The starting design is a nanobody modelled against an endonuclease from Bacteroidota, with its CDR3 loop lying along a target strand. Every structure and every effect on binding described here comes from a computer prediction of the interface, and none has been measured.

Target sequence: MGEFVVYILSSYRANKLYTGHTSDLISRIRSHNEFGKGWTARYRPWHVIYMEFYATKQEALCREKWLKSGVGREFIAKNIKFD

Starting nanobody: EVQLVESGGGLVQPGGSLRLSCAASGFTSSLFAMGWFRQAPGQEREFVALIFLMFDLADYSDSARGRFTISRDNAKNTVYLQMNSLKPEDTGVYFCAARDGGKRFIVGNLDYWGQGTQVTVSS

Backbone model:
């Protein structure tokens, strides 16, 4: 598996998504769900609905930016079910 | 061929506990994730709990969080679902599911499924 993970989280109760990348998925998910103080803390709990692995940070950043674009949002809506 | 065998279902009173087991065999590569889904008659199958085996990272549905615990036995390729404080709405067939490793994981797209074990919560 690649060292870098592009991930999407869903807050079902708030009907919100969060897209990011990390080289340490466990620590990052805990920050979102438990210890962090940023925007995502307001909408806990978060569920991992997507992971995609890349060998380089540049590839992961490129994919993250794509997922945050209009085309990426369409991909998410068509291909990822939250139920 | 990958096979998943569930056990531990049964009849229990509200407030009771059950422990489900799922034994995985026949896989040629490491499994990426294993978990539990449930289905009541006439309902769609719904997510209960999932563990990402490489990370020991567990995720729970909102209804399971705080009452259920998913865990694994590293030596046996077995996952467990400890279900506490059971309610009548937890009644259903509980299916073990698993996913092979790969570049991409999408929730709900599990490759392998067991035949299910019945859990009935009734007074």
């Amino acid at each position: 598996m690649g060292e870098f993970v592009v991930y999407i989280l869903s807050s079902y109760r708030a009907n919100k998504l969060y897209t990011g990348h990390t080289s340490d998925l466990i620590s990052r998910i805990r920050s979102h769900n438990e210890f962090g103080k940023g925007w995502t803390a307001r909408y806990r709990p978060w569920h991992v609905i997507y992971m995609e692995f890349y060998a380089t940070k540049q590839e992961a950043l490129c994919r993250e930016k794509w997922l945050k674009s209009g085309v990426g949002r369409e991909f998410i809506a068509k291909n990822i079910k939250f139920d | 061929e990958v096979q998943l065998v569930e056990s531990g279902g049964g009849l229990v009173q509200p407030g009771g506990s059950l422990r489900l087991s799922c034994a995985a065999s026949g896989f040629t590569s490491s499994l990426f994730a294993m978990g539990w889904f449930r289905q009541a008659p006439g309902q769609e199958r719904e997510f209960v709990a999932l563990i990402f085996l490489m990370f020991d990272l567990a995720d729970y549905s909102d209804s399971a969080r705080g009452r259920f615990t998913i865990s694994r036995d590293n030596a046996k390729n077995t996952v467990y679902l400890q279900m506490n404080s059971l309610k009548p709405e937890d009644t259903g067939v509980y299916f073990c599911a698993a996913r092979d490793g790969g570049k991409r994981f999408i929730v709900g797209n599990l490759d392998y499924w067991g035949q299910g074990t019945q859990v009935t919560v009734s007074s």

Numbering is sequential along each chain, with no antibody scheme. Nanobody Lys103, Phe105 and Val107 form backbone hydrogen bonds with target Phe53, Met51 and Ile49, respectively. In CDR2, Phe55 and Leu57 rest on the target helix bearing Leu25, Ile26 and Ile29, while Asp59 meets target His47. Each round mutates the baseline, the best nanobody so far.

Round 1. What does K103R+V107T do? Besides their backbone bonds, Lys103 touches target Glu52 and Tyr54, and Val107 touches target Ile49.

Prediction: The variant ranks about level with the baseline, which stays. Both backbone bonds persist, Arg103 forms a salt bridge with target Glu52, and Thr107 hydrogen-bonds to the backbone of target Val48. Lost packing between nanobody Phe105 and target Met51 may offset these gains.

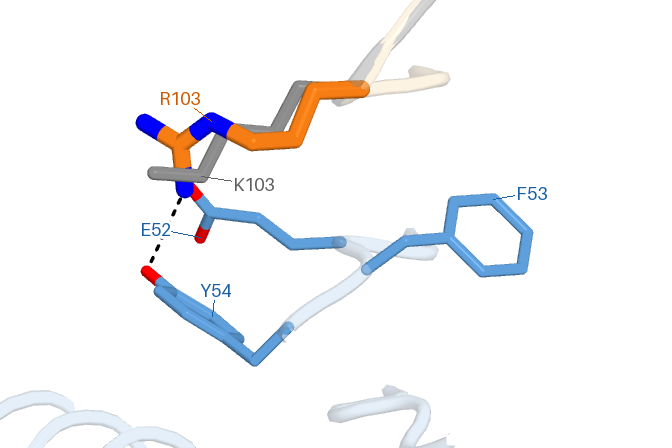
K103R beside target Glu52, Phe53 and Tyr54, with the old side chain gray, the new one orange and target residues blue. Dashes in these pictures mark polar contacts in a single prediction; the text counts only contacts that most of the models share.

Round 2. How does K103R+F105R fare, given that Lys103 lies against target Glu52 and Tyr54, and Phe105 against target Met51?

Prediction: It ranks lower, with no reliable placement on the target. Since K103R was tolerated in round 1, a charge beside nonpolar target Met51 is the likelier cause, though neither mutation is tested alone.

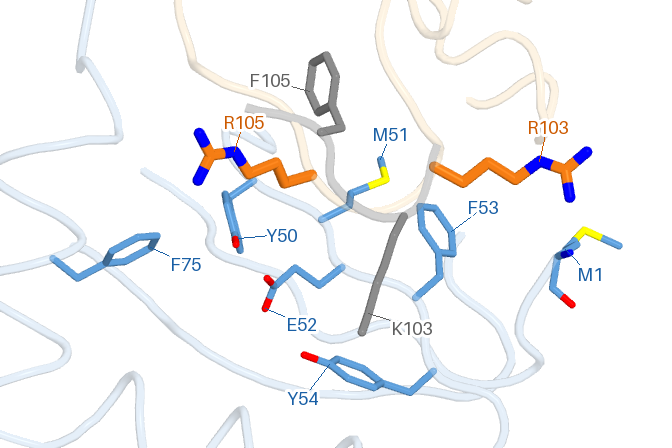
F105R and K103R near target Met51, Glu52, Phe53 and Tyr54.

Round 3. Nanobody Phe52 touches target Val48 and Met51, Asp59 hydrogen-bonds to target His47, and Val107 pairs with target Ile49. What follows from F52P+D59G+V107I?

Prediction: The mutations are predicted to destabilize the complex greatly, leaving its geometry uncertain. Proline and glycine remove contacting side chains and may also distort CDR2.

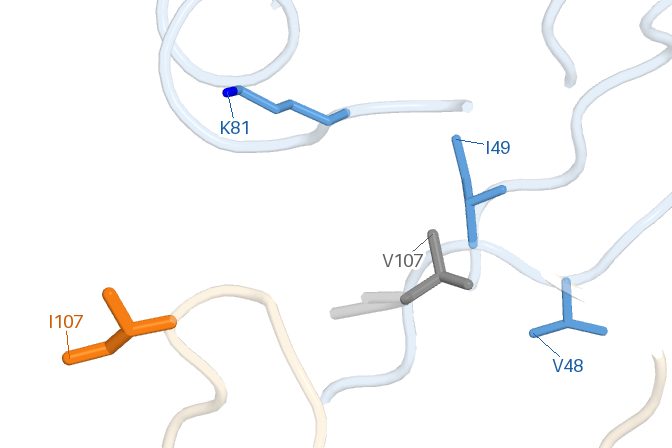
V107I overlaid on the baseline's pose, near target Val48, Ile49 and Lys81.

Round 4. What about F32V+I106Y+V107M? Nanobody Phe32 covers target Met1, Met51 and Phe53, Ile106 meets target Tyr50 and Ile80, and Val107 meets target Ile49.

Prediction: This combination ranks lower, and its contacts cannot be read reliably. Valine may cover too little surface, or the larger CDR3 side chains may crowd the strand.

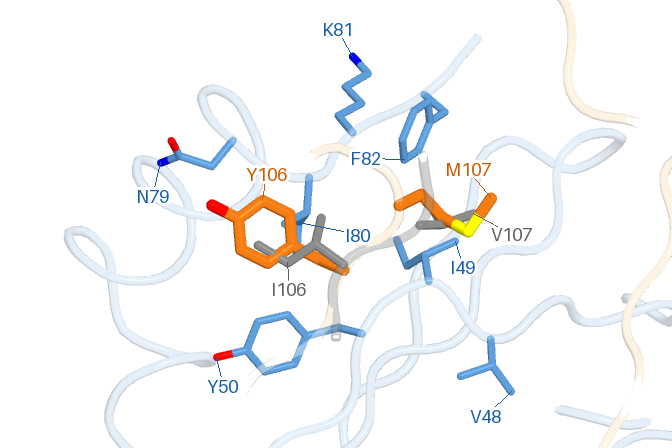
I106Y and V107M near target Ile49, Tyr50 and Ile80.

Round 5. Nanobody Phe55 lies on target Leu25, Ile26 and Phe53, and Leu57 on target Ile29. Where does F55L+L57V rank?

Prediction: Far lower, with no dependable binding pose. Both replacements are hydrophobic but smaller, suggesting that this patch needs reach as well as nonpolar character.

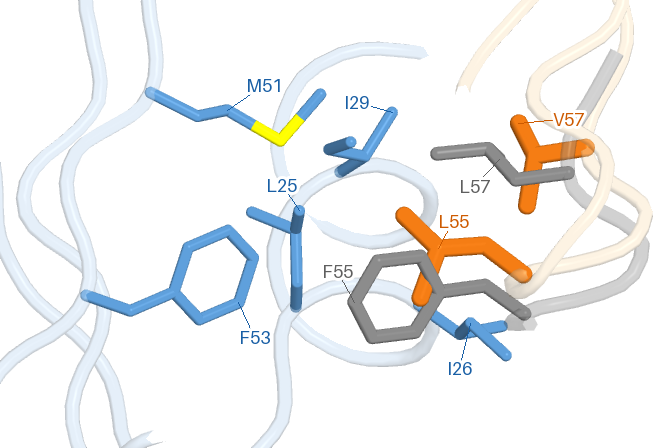
F55L and L57V beside target Leu25, Ile26, Ile29 and Phe53.

Round 6. What happens with L57Y+R104A? Nanobody Leu57 touches target Ile29, while Arg104 hydrogen-bonds to target Tyr50 and forms a salt bridge with target Glu52, close to positively charged target Arg63.

Prediction: The rank is essentially unchanged, and the starting design remains the baseline. Tyr57 reaches target Ile26 as well as Ile29, Ala104 still touches target Glu52, and nanobody Phe52 leaves target Val48. Wider helix coverage and less repulsion may balance the lost bonds.

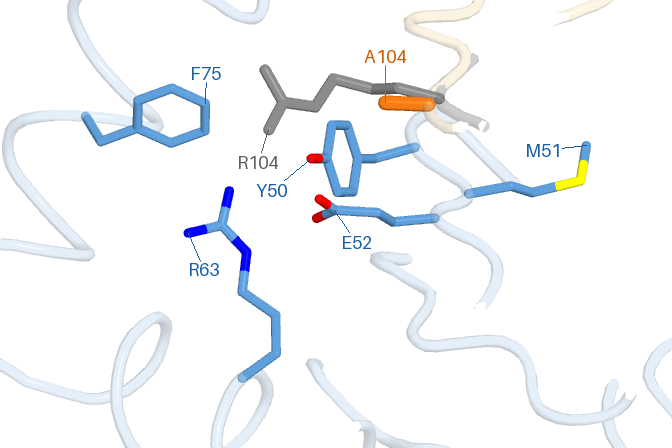
R104A near target Tyr50, Glu52 and Arg63.

Round 7. Nanobody Leu57 meets only target Ile29, and Gly108 has no consistent partner. What is the effect of L57W+G108L?

Prediction: The pair is predicted to stabilize the complex greatly, and both mutations enter the baseline. Trp57 spans target Ile26, Ile29 and Val48, and Leu108 touches target Asp83. Nanobody Phe55, Phe105 and Val107 gain contacts with target Met51, Phe53 and Val48, respectively. The broad indole ring plausibly fills space between helix and strand, although Leu108 may contribute too.

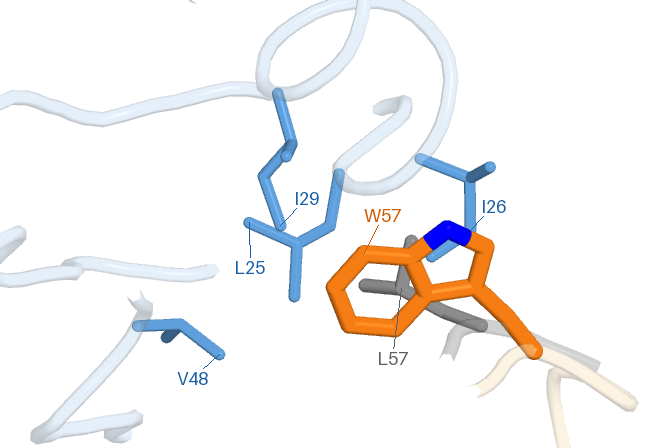
L57W beside target Leu25, Ile26, Ile29 and Val48.

Round 8. How does R99Q+F105I compare? Nanobody Arg99 has no regular target contact, whereas Phe105 now covers target Met1, Met51 and Phe53.

Prediction: It ranks far lower. Gln99 stays off the target, and Ile105 only grazes the strand, without the backbone bond to target Met51. Nanobody Trp57, Asp62 and Lys103 also lose contacts, despite gains at Leu108 and Asn109. Such scattered changes suggest a reshaped CDR3, which either mutation could cause.

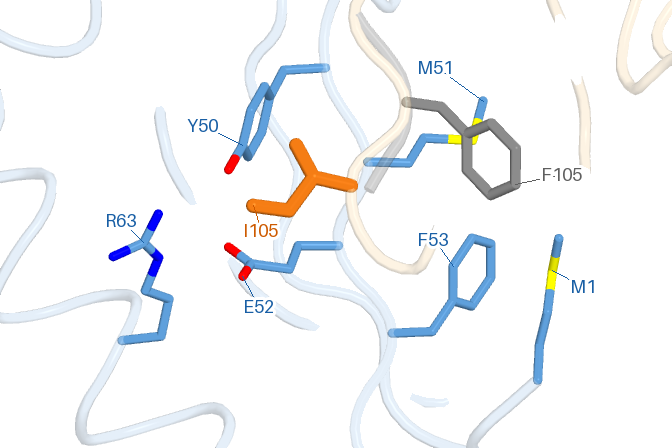
F105I near target Tyr50, Met51, Glu52 and Phe53.

Round 9. Nanobody Phe52, Phe55 and Phe105 all touch target Met51, and Phe55 also meets the helix. What does F52M+F55K+F105W do?

Prediction: Strong destabilization is predicted, and no clear pose emerges. Burying lysine in a hydrophobic patch is probably costly, but the other mutations may share the blame.

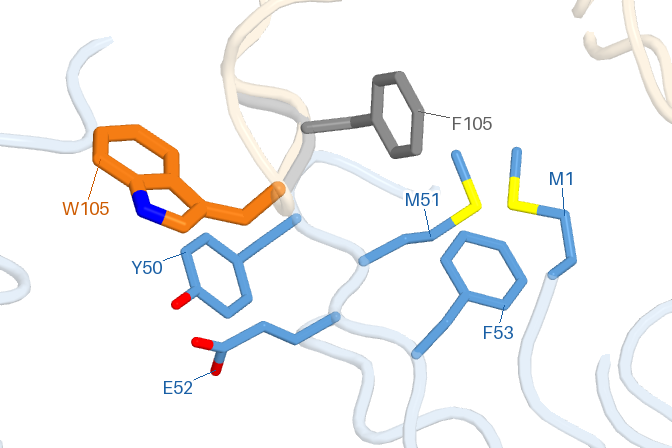
F105W near target Met1, Met51 and Phe53.

Round 10. What comes of G101P+V107L? Nanobody Gly101 makes no lasting contact, and Val107 lies along target Val48 through Met51.

Prediction: The variant ranks higher and becomes the baseline. Pro101 stays off the target, while Leu107 keeps only its packing and backbone bond with target Ile49. Nanobody Asp59 gains a bond to the backbone of target Val48, Lys103 and Leu108 reach target Glu52 and Phe82, and Phe105 leaves target Phe53. Proline may stiffen the loop usefully, but the contacts do not settle the cause.

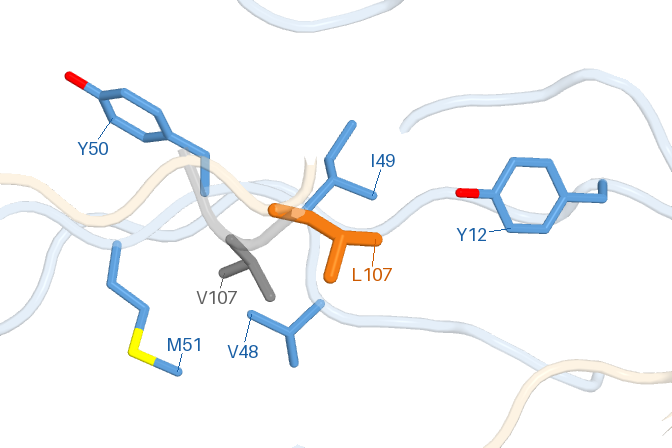
V107L beside target Val48, Ile49, Tyr50 and Met51.

Round 11. Nanobody Asp59 touches target His47 and bonds to the backbone of target Val48, while Gly102 brushes target Met1 and Phe53. How does D59L+G102V fare?

Prediction: It ranks far lower and cannot be placed with confidence. Leucine's side chain cannot hydrogen-bond, and valine may strain a turn suited to glycine.

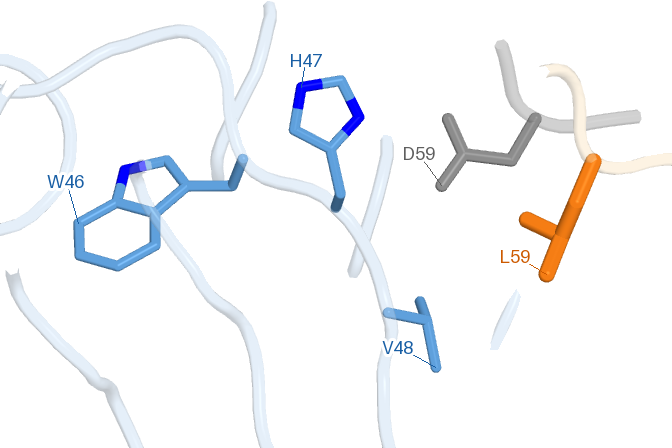
D59L near target Trp46, His47 and Val48.

Round 12. What if W57L+L107V restores the starting residues at these positions? Trp57 covers target Ile26, Ile29 and Val48, and Leu107 pairs with target Ile49.

Prediction: This is predicted to destabilize the complex severely. Leu57 reaches only target Ile29, whereas Val107 retains the contacts with target Ile49. Nanobody Asp59 and Leu108 lose target Val48 and Phe82. Removing the indole seems the larger cost.

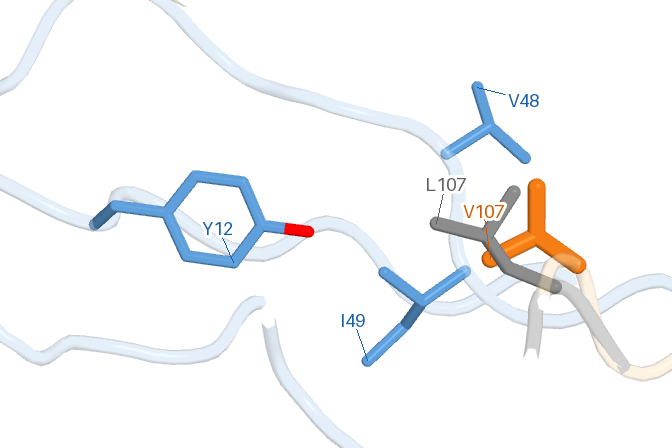
L107V beside target Tyr12, Val48 and Ile49.

Round 13. Nanobody Gly102 skims target Met1 and Phe53, while Lys103 and Phe105 pair with target Phe53 and Met51. Where does G102F+K103H+F105R land?

Prediction: It ranks far below the baseline, with no trustworthy pose. As in round 2, arginine may suit the surface around target Met51 poorly, though the neighboring mutations could also disrupt strand pairing.

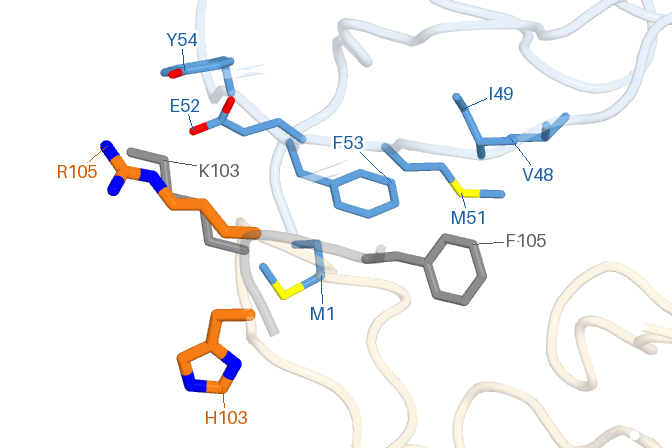
F105R and K103H overlaid on the baseline's pose, near target Met51, Glu52, Phe53 and Tyr54.

Round 14. What results from W57L+K103R, with Trp57 on target Ile26, Ile29 and Val48, and Lys103 on target Glu52 and Tyr54?

Prediction: The pair ranks lower. Arg103 adds a salt bridge to target Glu52 and a hydrogen bond to target Tyr54, but Leu57 scarcely reaches target Ile29. The polar gains apparently cannot repay the lost packing.

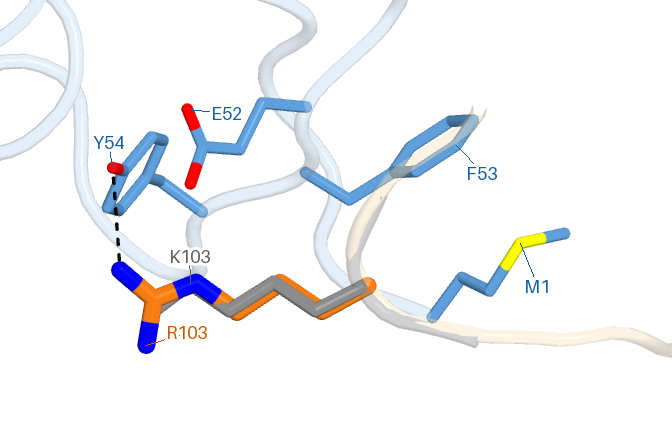
K103R near target Glu52, Phe53 and Tyr54.

Round 15. And W57L+L107T, which changes the same tryptophan along with the leucine resting on target Ile49?

Prediction: A large destabilization is predicted. Leu57 only grazes the helix, Thr107 lacks the backbone bond to target Ile49, and nanobody Leu108 leaves target Phe82. Helix and strand contacts appear to loosen together.

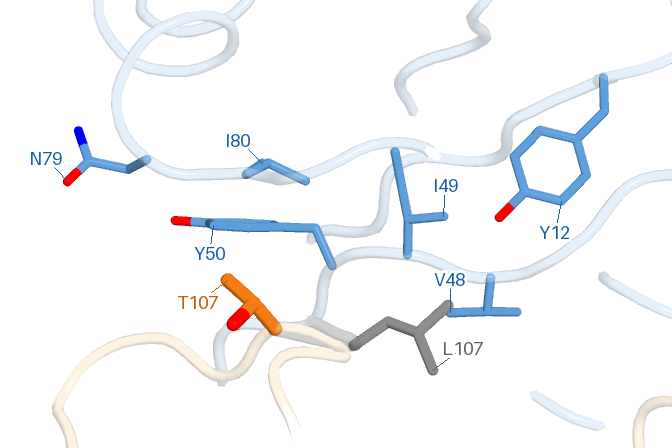
L107T near target Ile49, Tyr50, Asn79 and Ile80.

Round 16. Nanobody Ala33 has no persistent target contact, while Phe105 and Leu107 lie against and pair with target Met51 and Ile49. What does A33L+F105I+L107V do?

Prediction: It ranks higher, and all three mutations join the baseline. Ile105 keeps the backbone bond without the packing, Val107 touches target Val48 and Ile49, and Leu33 stays off the target. Nanobody Lys103 gains a bond to the backbone of target Phe53, while it, Asp59 and Leu108 shed other contacts. These changes do not clearly explain the gain; Leu33 might support the loops from within. F105I and L107V each appeared in a much lower-ranked variant, so the accompanying residues evidently matter.

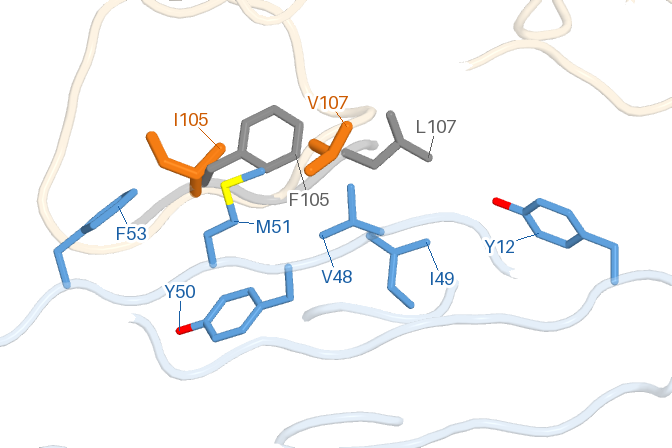
F105I and L107V beside target Val48, Ile49, Met51 and Phe53.

Round 17. How does D59S+I106M compare, when Asp59 hydrogen-bonds to target His47 and Ile106 sits against target Tyr50 and Ile80?

Prediction: It ranks far lower, and its position on the target is unresolved. Serine may be too short to reach the histidine, and flexible methionine may fit less snugly than branched isoleucine.

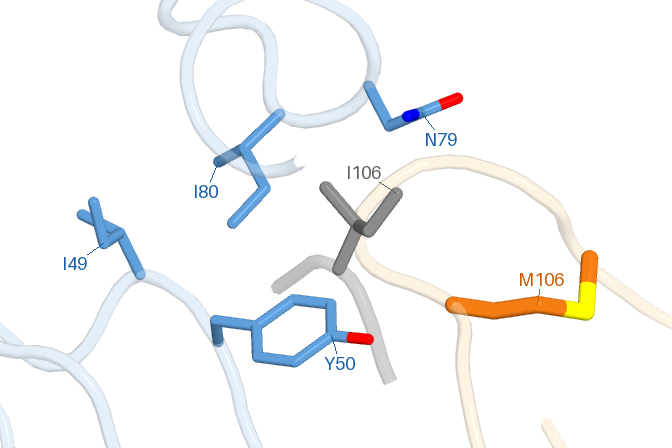
I106M near target Ile49, Tyr50, Asn79 and Ile80.

Round 18. Nanobody Met54 touches target Met1, Ile105 pairs with target Met51, and Val107 meets target Val48 and Ile49. What follows from M54D+I105E+V107W?

Prediction: The set is predicted to destabilize the complex sharply, and yields no credible pose. Charges beside nonpolar methionines and a bulky ring on the paired strand are both plausible causes.

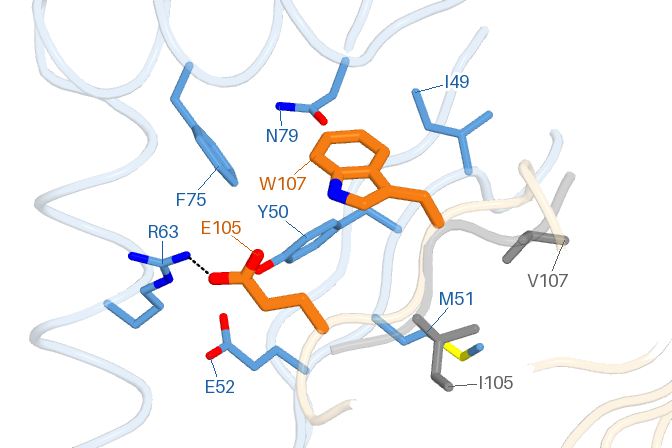
V107W and I105E near target Ile49, Tyr50, Met51 and Glu52.

Round 19. What is the effect of F55Y+V107T? Nanobody Phe55 nestles among target Leu25, Ile26, Met51 and Phe53, and Val107 lies on target Val48 and Ile49.

Prediction: The variant ranks far lower, and the nanobody shifts. Tyr55 keeps only the helix contacts, Thr107 moves to target Tyr50, Ile106 now pairs with target Met51, and Lys103 loses its bonds to target Phe53. Because V107T was tolerated in round 1, the tyrosine hydroxyl in a nonpolar pocket is a reasonable suspect, though the baseline has since changed.

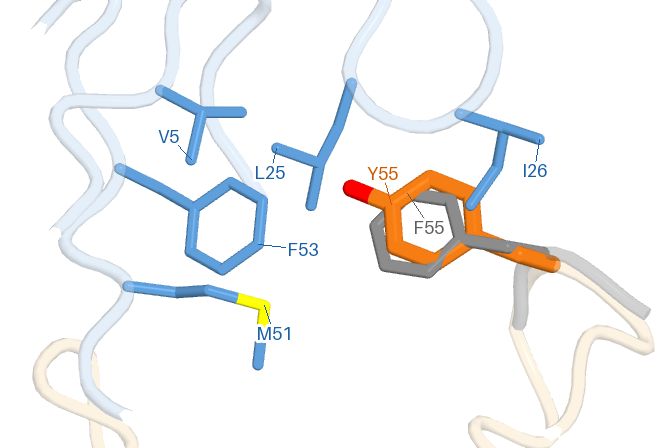
F55Y among target Leu25, Ile26, Met51 and Phe53.

The best design overall comes from round 16. It carries A33L+L57W+G101P+F105I+G108L, ranks far higher than the start, and has a confidently predicted interface.

Final nanobody: EVQLVESGGGLVQPGGSLRLSCAASGFTSSLFLMGWFRQAPGQEREFVALIFLMFDWADYSDSARGRFTISRDNAKNTVYLQMNSLKPEDTGVYFCAARDPGKRIIVLNLDYWGQGTQVTVSS

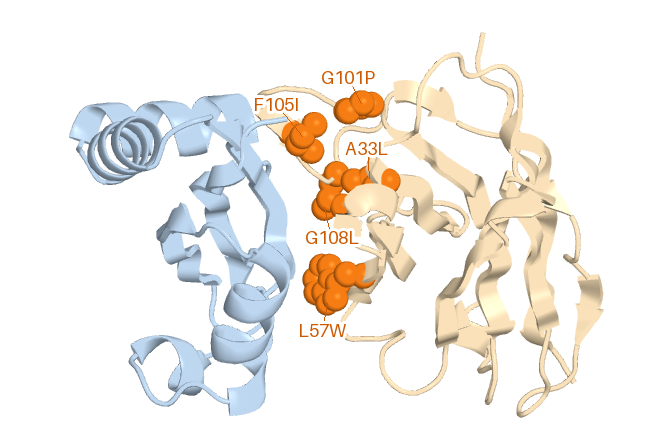
The final complex, with the target pale blue, the nanobody pale orange and side chains that differ from the start as orange spheres.

The predictions favor a binder that pairs its backbone with the target strand and covers the hydrophobic surface beside it. Nanobody positions 103, 105 and 107 supply the pairing with target Phe53, Met51 and Ile49. Lysine, or probably arginine, suits 103; phenylalanine or isoleucine suits 105, depending on context; and valine or leucine suits 107. Between them, Ile106 fits against target Tyr50 and Ile80.

For the hydrophobic surface, the favored designs keep phenylalanines at nanobody positions 32, 52 and 55 around target Met51, and tryptophan at 57 across target Ile26, Ile29 and Val48. They also keep Asp59 as a polar partner for target His47. Nanobody Leu33, Pro101 and Leu108 accompany higher ranks, though none is tested alone. The predictions disfavor combinations that shrink the CDR2 aromatics, replace Asp59 or Ile106, put a polar group at 55, or place a charge at 105.